# Designing a nanobody against a DUF4911 domain-containing protein

The target is a DUF4911 domain-containing protein from Syntrophomonadaceae.

Target sequence: MINITGEIYVKINPQNIDILTKFIEAYDNLGIVSTVDRSCGLVVIRGTVDTYPELMDILKNLPFEVEFQ

Starting nanobody, numbered sequentially along the chain: QVQLVESGGGLVQAGDSLTLSCAASGRTSSLYSMGWFRQHPGKEREFVASILKLLDFTYYADSVKGRFTISRDDVKNMVYLQMNSLKPEDTAVYYCAALDKRFFPVKEEKYDYWGQGTQVTVSS

The two are predicted to dock like this:
Amino acid sequence: MINITGEIYVKINPQNIDILTKFIEAYDNLGIVSTVDRSCGLVVIRGTVDTYPELMDILKNLPFEVEFQ
Amino acid sequence: QVQLVESGGGLVQAGDSLTLSCAASGRTSSLYSMGWFRQHPGKEREFVASILKLLDFTYYADSVKGRFTISRDDVKNMVYLQMNSLKPEDTAVYYCAALDKRFFPVKEEKYDYWGQGTQVTVSS
């Protein structure tokens, strides 16, 4: 199901929040990462309808586990 | 087409240092990630380290963190693996790998281009 808002919620190990943020935001106009709850590793990645498929592919191919919400 | 050629392997003593090099040729401008894998005798290849082309962003396997350093020279199309404090457990064939997608994976099946491998043997 495509997320119409372009938001992707994930849970990751909190120690990986900074690396995730750096990786996603290194690519111009791909998406923006915001921390929802640092203690449980909940973050949201905000893209667009256009960037959502690439964001999903990237999130599935990171060097650490990502739990989609 | 991309070609990767490793060099710098050899026989060393425990505690020694060694630098591996990977020369990339062909359509190298499209490569986003490059990295190193190694294969111990009788085992599957395992991830060692990776580096992004456009950023000095690096990632290391826990077993080598603090001892190995990956680096690159984009002008020469080279990637290096500086291996310090070598242990007999580091004995393996080391492979250079590359990927032309905006991924940063640790799984070997995600990498499209591979070198032939270079043997590193660490004696005790």

All structures and effects on binding described here come from a predictive model, not from laboratory measurements.

## The binder's CDR2 and CDR3 loops

The first design combines L55Y in CDR2 with P105D in CDR3, and is predicted to diminish binding. Neither it nor the starting nanobody has a reliable pose on the target, so contacts cannot explain the difference. The starting sequence remains the baseline, the best design so far.

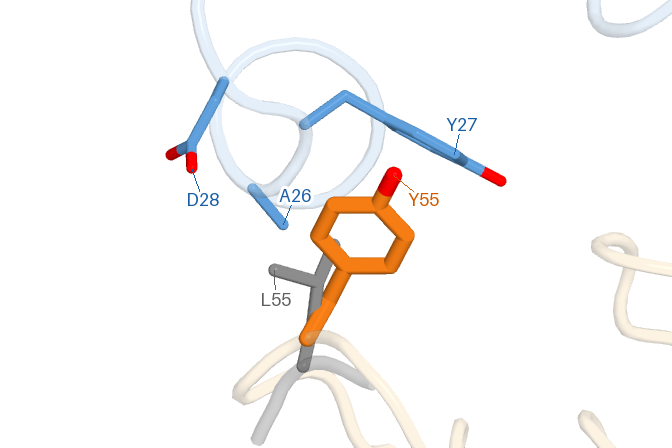
L55Y near target Ala26, Tyr27 and Asp28, with the old binder overlaid on the new pose; in the close-ups, old side chains are gray, new ones orange and target residues blue. The close-ups each come from a single predicted structure, whose polar contacts are dashed; only those that persist from model to model count as bonds in the text.

With R102Y alone, in CDR3, predicted binding is weaker. The model again cannot place the nanobody with confidence, whether it carries arginine or tyrosine here, and the mutation is set aside.

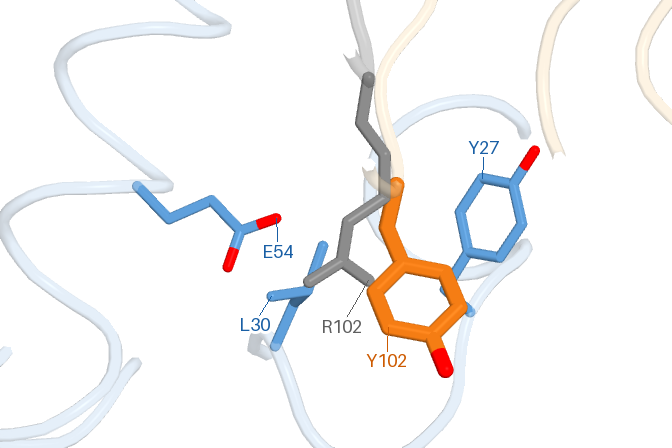
R102Y with target Tyr27, Leu30 and Glu54.

Next door, F103L is predicted to boost binding. A credible pose now emerges, with the binder's Leu103 resting against Asp57, Ile58 and Asn61, at the end of a target helix and the start of the following loop. Leucine keeps the hydrophobic character of phenylalanine with less bulk and no rigid ring, which may let it fit more easily beside Ile58. This design becomes the baseline.

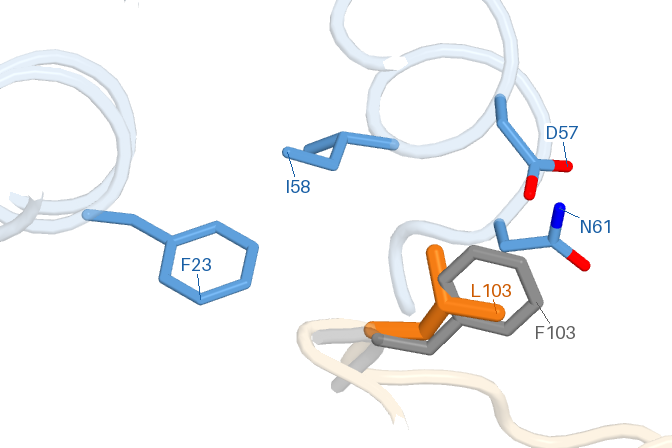
F103L with target Phe23, Asp57, Ile58 and Asn61.

R102Y is then tried on the Leu103 background, where predicted affinity rises. The binder's Arg102 lies against target Tyr27 and forms a salt bridge with Glu54. Tyr102 gives up that charge pair, but keeps the Tyr27 contact, packs against target Phe23 and hydrogen-bonds to its backbone. An aromatic ring with a polar tip seems to suit this aromatic patch better than a flexible, charged chain.

The mutation is kept. Its opposite result on the starting sequence is a reminder that a verdict reached without a dependable pose may not carry over to another background.

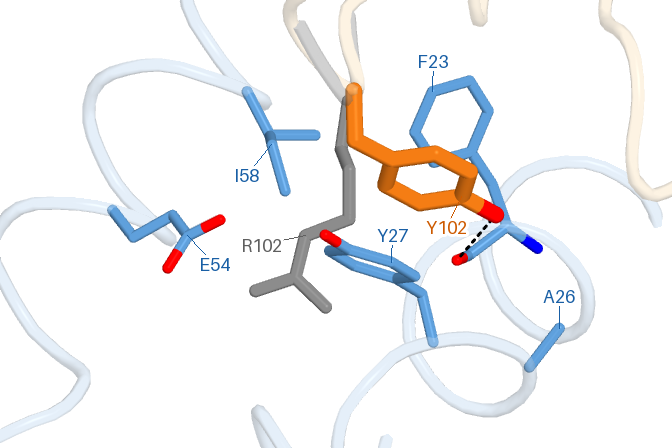
R102Y with target Phe23, Ala26, Tyr27, Glu54 and Ile58.

## CDR2 and the surface around target Phe23

Pairing L55I with F57W is predicted to be beneficial. In the baseline, the binder's Leu55 touches target Lys22 and Ala26, while its Phe57 covers Ile19, Lys22 and Phe23. Ile55 stays on Lys22 and trades Ala26 for Phe23. Trp57 leaves Lys22, holds on to Ile19 and Phe23, and reaches Leu62, Pro63 and Phe64 in the target loop. Elsewhere, the binder's Tyr102 picks up target Leu30, and its Phe104 loses Phe23.

The larger indole ring plausibly helps by spanning the hydrophobic surface between helix and loop, although the two mutations are not tested separately. Both join the baseline.

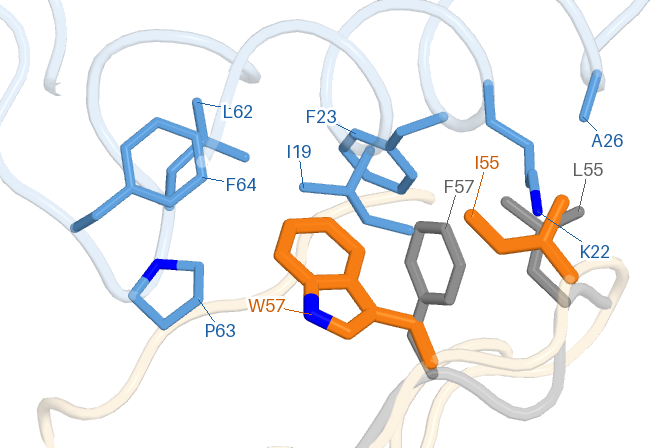
L55I and F57W with target Ile19, Lys22, Phe23, Ala26, Leu62, Pro63 and Phe64.

## CDR1, CDR3 and the patch around target Tyr27

Y32V in CDR1, together with Y102F, is predicted to diminish binding sharply. The binder's Tyr32 both packs against and hydrogen-bonds to target Tyr27, whereas Val32 only packs. Phe102 retains target Phe23, Tyr27 and Leu30 and adds Ile58, but has no hydroxyl for the bond to the Phe23 backbone.

The pose also shifts: the binder's Ile55 moves from target Lys22 and Phe23 to Ala26, Trp57 exchanges Leu62 for Lys22, and Tyr59 meets Ile19. The tyrosine hydroxyls may help hold the nanobody in register, but either mutation could be responsible. Neither is kept.

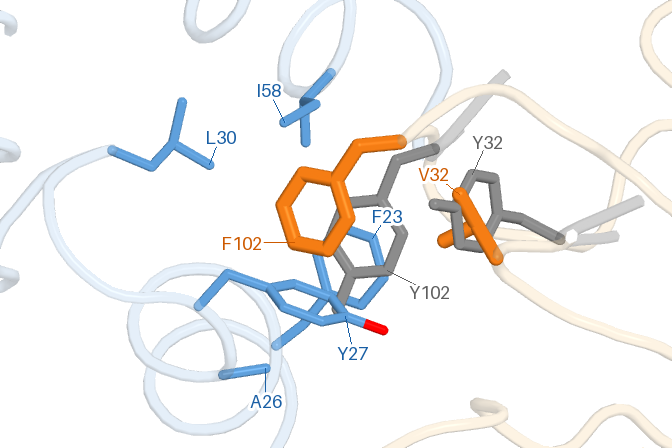
Y32V and Y102F with target Phe23, Ala26, Tyr27, Leu30 and Ile58.

For Y102G with L103D, predicted binding is much weaker, and the model no longer finds a trustworthy pose. Glycine removes the ring that covers target Phe23, Tyr27 and Leu30. Aspartate puts a negative charge where leucine sits against target Ile58 and the acidic Asp57. Both look chemically unfavorable, and the baseline stands.

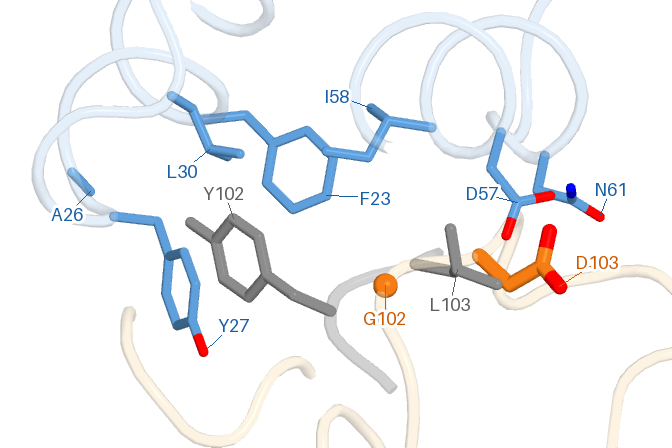
Y102G and L103D overlaid on the earlier design's pose, with target Phe23, Ala26, Tyr27, Leu30, Asp57, Ile58 and Asn61.

Y102V on its own makes predicted affinity fall steeply. Valine still touches target Phe23 and Tyr27, but loses Leu30 and the backbone hydrogen bond. The binder's Tyr32 also comes away from Tyr27 altogether, and new contacts from its Leu54 to target Phe23 and Ala26 do not compensate. Because this is a single mutation, it suggests that hydrophobicity is not enough at position 102: tyrosine's reach, its hydroxyl or both appear to matter. Tyr102 stays.

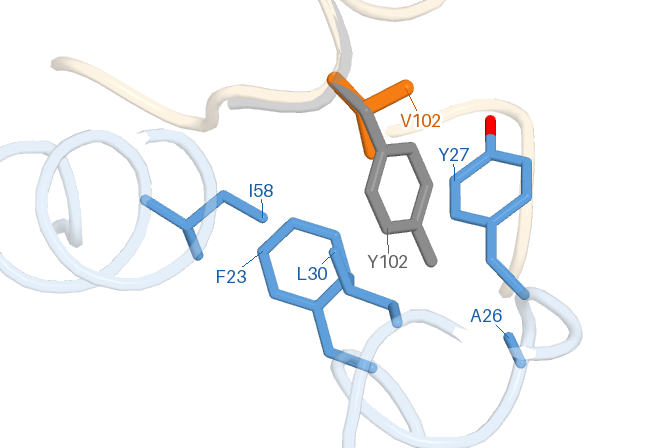
Y102V with target Phe23, Ala26, Tyr27, Leu30 and Ile58.

## CDR3 between target Tyr27 and the Asn61 to Pro63 loop

P105V is predicted to be strongly deleterious. The binder's Pro105 only grazes target Asn61, and valine makes no consistent contact, so little changes at the position itself. The larger losses are hydrogen bonds elsewhere: binder Tyr32 to target Tyr27, binder Tyr59 to the Pro63 backbone, and the backbone link between binder Phe104 and target Asn61. The binder's Leu54 does gain Ala26.

Proline restricts backbone geometry, so it probably holds CDR3 in a shape that presents its neighbors well. It is retained.

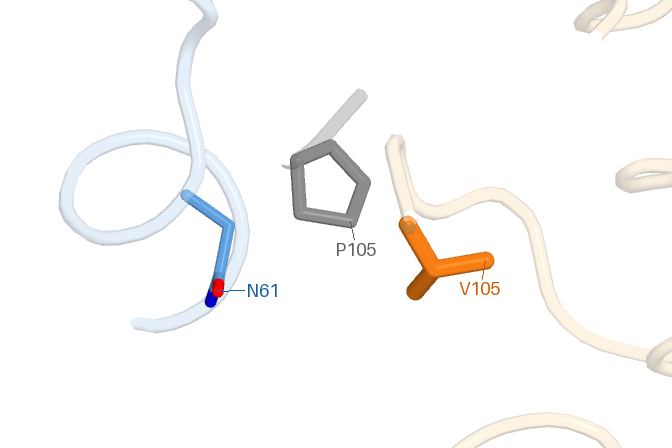
P105V with target Asn61.

Combining Y32W and Y102N lowers predicted affinity by a wide margin. Despite its size, Trp32 keeps no lasting contact with the target, where Tyr32 engages Tyr27. Asn102 touches target Tyr27 and hydrogen-bonds to it through its own backbone, but abandons Phe23 and Leu30. A short polar side chain is likely a poor cover for this hydrophobic patch, though the change at position 32 may share the blame. Both are discarded.

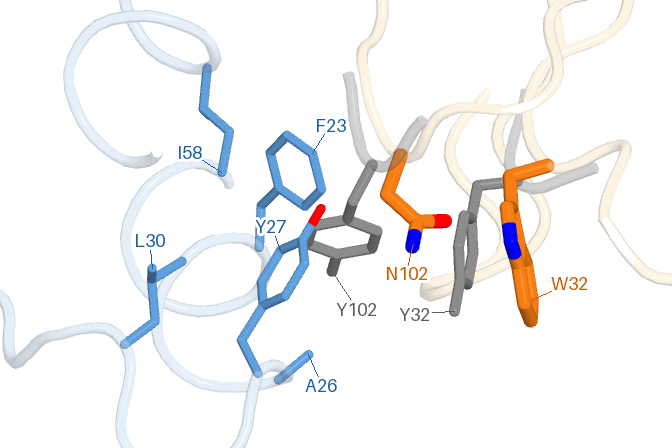
Y32W and Y102N with target Phe23, Ala26, Tyr27, Leu30 and Ile58.

With L103A and F104T, predicted binding is far weaker and the pose becomes uncertain. In the baseline, the binder's Leu103 covers target Asp57, Ile58 and Asn61, while Phe104 lies on Pro63 and pairs its backbone with that of Asn61. Shrinking both side chains presumably removes too much nonpolar surface from this part of CDR3. The baseline is unchanged.

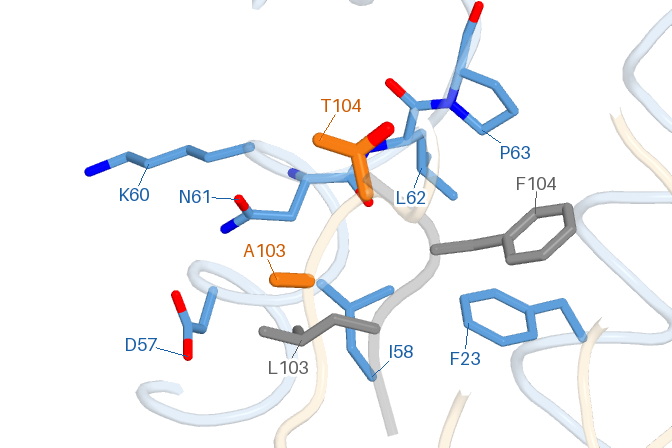
L103A and F104T overlaid on the earlier design's pose, with target Phe23, Asp57, Ile58, Lys60, Asn61, Leu62 and Pro63.

Y32A with L103F, which restores the original phenylalanine, is predicted to diminish binding greatly. Ala32 hydrogen-bonds to target Tyr27 through its backbone but no longer packs against it. Phe103 touches only Asp57, losing target Ile58 and Asn61. CDR2 rearranges as well: Leu52 meets target Tyr27, Ile55 leaves Lys22 and Phe23 for Ala26, and Trp57 swaps Leu62 for Lys22.

The result agrees with the earlier preference for leucine at position 103, without isolating it. The design is dropped.

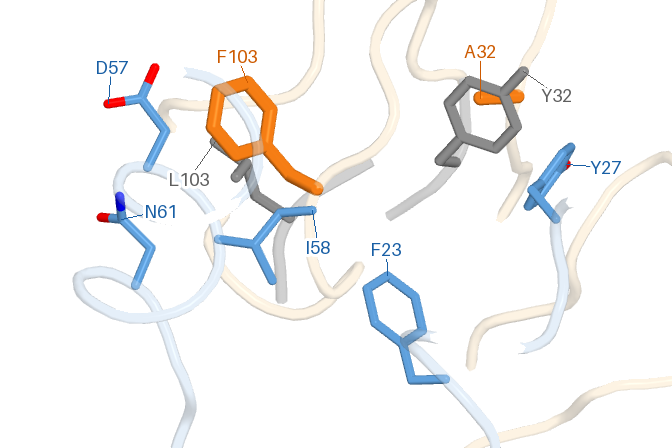
Y32A and L103F with target Phe23, Tyr27, Asp57, Ile58 and Asn61.

A design carrying L54A in CDR2 and F104I in CDR3 is predicted to be highly deleterious. The binder's Leu54 lies against target Tyr27, and alanine makes no steady contact in its place. Ile104 still touches target Pro63 but lacks the backbone hydrogen bond to Asn61, perhaps because a side chain that branches close to the backbone changes its local shape. The cost cannot be divided between the two, and neither is adopted.

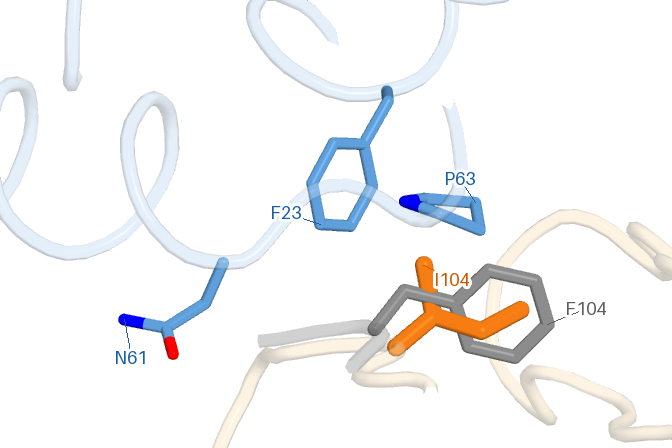
F104I with target Phe23, Asn61 and Pro63.

When Y102G is paired with L103I, predicted affinity falls a long way, and no dependable pose remains. Isoleucine is a much milder replacement for leucine than aspartate, yet the result resembles that of the earlier Gly102 design. The shared loss of the binder's Tyr102 is the simplest explanation, though a cost from isoleucine cannot be excluded. The baseline keeps Tyr102 and Leu103.

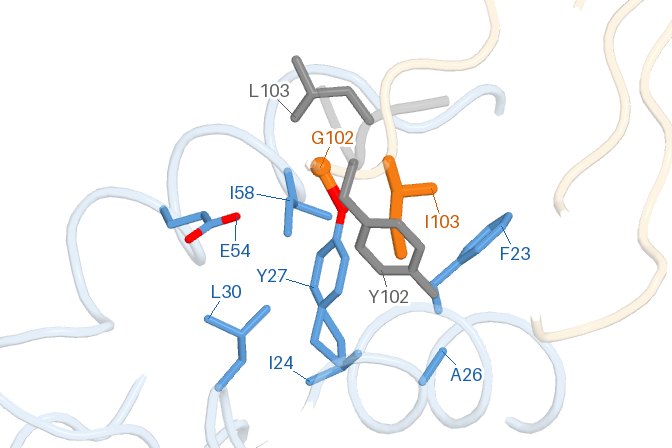
Y102G and L103I with target Phe23, Ile24, Ala26, Tyr27, Leu30, Glu54 and Ile58.

## Supporting and contacting positions in CDR1 and CDR3

S33T in CDR1 and L99V in CDR3 are together predicted to boost binding. Neither position makes a steady target contact, before or after, but the interface changes around them. The binder's Lys101 forms a salt bridge with target Asp57, its Leu54 reaches Ala26, and its Phe104 regains Phe23. In exchange, Tyr32 loses its hydrogen bond to target Tyr27, while Leu103 and the Phe104 backbone both release Asn61.

Threonine and valine both branch near the backbone and may alter how the loops sit, although the contacts do not reveal a mechanism. The hydrogen bonds that disappear are evidently dispensable in this arrangement. Both mutations enter the baseline.

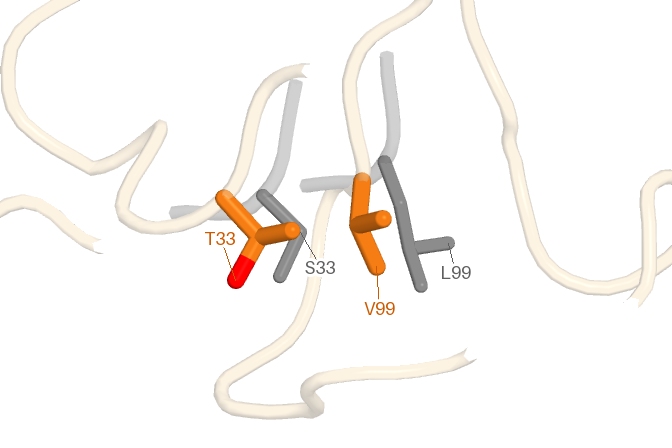
S33T and L99V, with no target residue close enough to be drawn.

Adding Y32P and V106L gives weaker predicted binding. Pro32 loses the packing that the binder's Tyr32 provides against target Tyr27, and may also constrain CDR1. Leu106 touches target Pro63 just as valine does, so its extra size brings no new partner. The binder's Leu103 recovers Asn61, but Phe104 slips off Phe23. The pair is not carried forward.

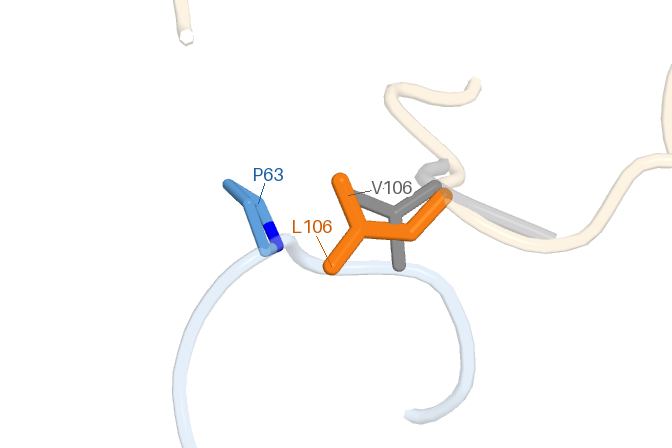
V106L with target Pro63.

Y32R with Y102N is predicted to diminish binding severely. Arg32 has no stable contact with the target. Asn102 touches and hydrogen-bonds to target Tyr27, but again leaves Phe23 and Leu30. The binder's Leu103 and Phe104 recover their Asn61 contacts, while the Lys101 salt bridge to Asp57 and the Phe104 packing on Phe23 disappear. Polar replacements seem unable to make up for the lost aromatic packing, and both tyrosines stay.

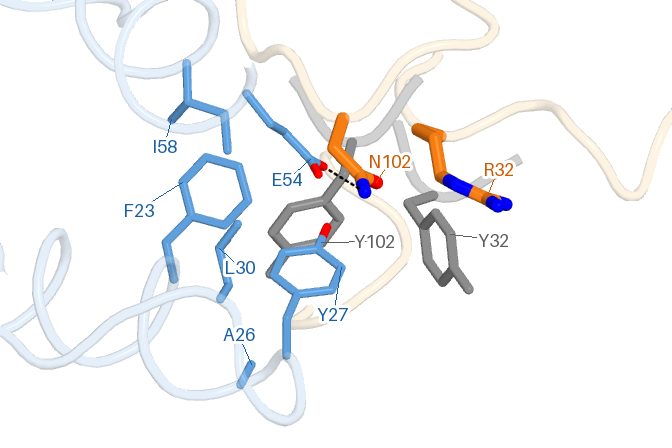
Y32R and Y102N with target Phe23, Ala26, Tyr27, Leu30, Glu54 and Ile58.

With F104Y alone, predicted binding is much weaker. The binder's Phe104 sits against target Phe23 and Pro63. Tyrosine leaves both, lying instead against Ile58 and Asn61 and hydrogen-bonding to Asp57. The added hydroxyl may be unwelcome in the original nonpolar site and draw the ring toward a polar partner, gaining a hydrogen bond at the expense of better packing. Phenylalanine is retained.

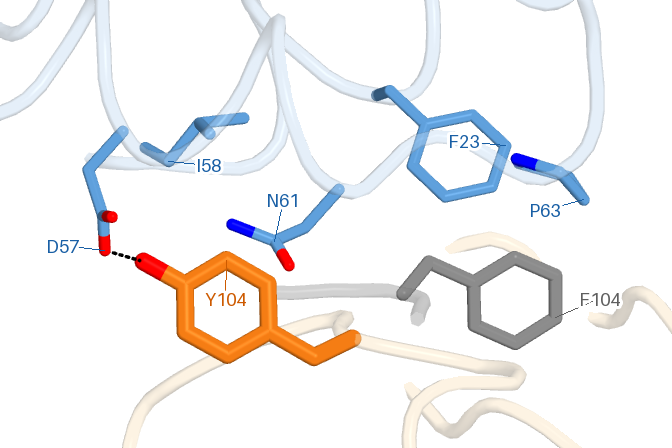
F104Y with target Phe23, Asp57, Ile58, Asn61 and Pro63.

## The assembled interface

The best design overall carries S33T, L55I, F57W, L99V, R102Y and F103L. Its predicted binding is far stronger than that of the starting nanobody, and its modelled interface is confident.

Its sequence: QVQLVESGGGLVQAGDSLTLSCAASGRTSSLYTMGWFRQHPGKEREFVASILKLIDWTYYADSVKGRFTISRDDVKNMVYLQMNSLKPEDTAVYYCAAVDKYLFPVKEEKYDYWGQGTQVTVSS

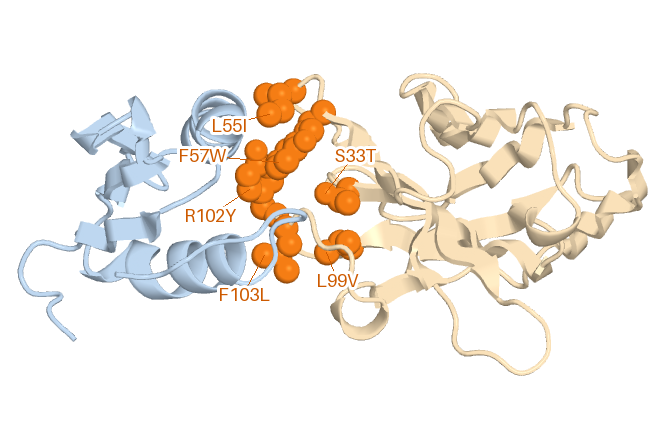
The whole final complex, with the target pale blue, the binder pale orange and side chains that differ from the start shown as orange spheres.

## What this target wants from a binder

The predictions favor broad hydrophobic and aromatic coverage of target Phe23 and Tyr27, extending to Ile58 and the loop around Pro63. In the binder's CDR3, that means tyrosine at 102 for packing and a hydrogen bond to the Phe23 backbone, leucine at 103 against Asp57 and Ile58, and phenylalanine at 104 between Phe23 and Pro63. Pro105 appears to support their geometry. Single mutations give these four positions the clearest evidence.

In CDR2, the favored design uses Trp57 to span the target's helix and loop, with aliphatic Leu52, Leu54 and Ile55 along the stretch from Lys22 to Tyr27. The binder's Tyr32 adds packing on target Tyr27, and its Tyr59 and Val106 meet Pro63, with Tyr59 also bonding to the backbone there. Binder Lys101 pairs with target Asp57, and Lys110 rests on Asn61. Thr33 and Val99 are favored as a pair without direct contact.

The predictions argue against small or charged residues at binder position 102, phenylalanine at 103, a hydroxyl on the ring at 104, and replacing Pro105. Every design that replaces Tyr32 also has weaker predicted binding, though always alongside another mutation. Above all, they discourage giving up packing around target Phe23 in exchange for a new polar contact.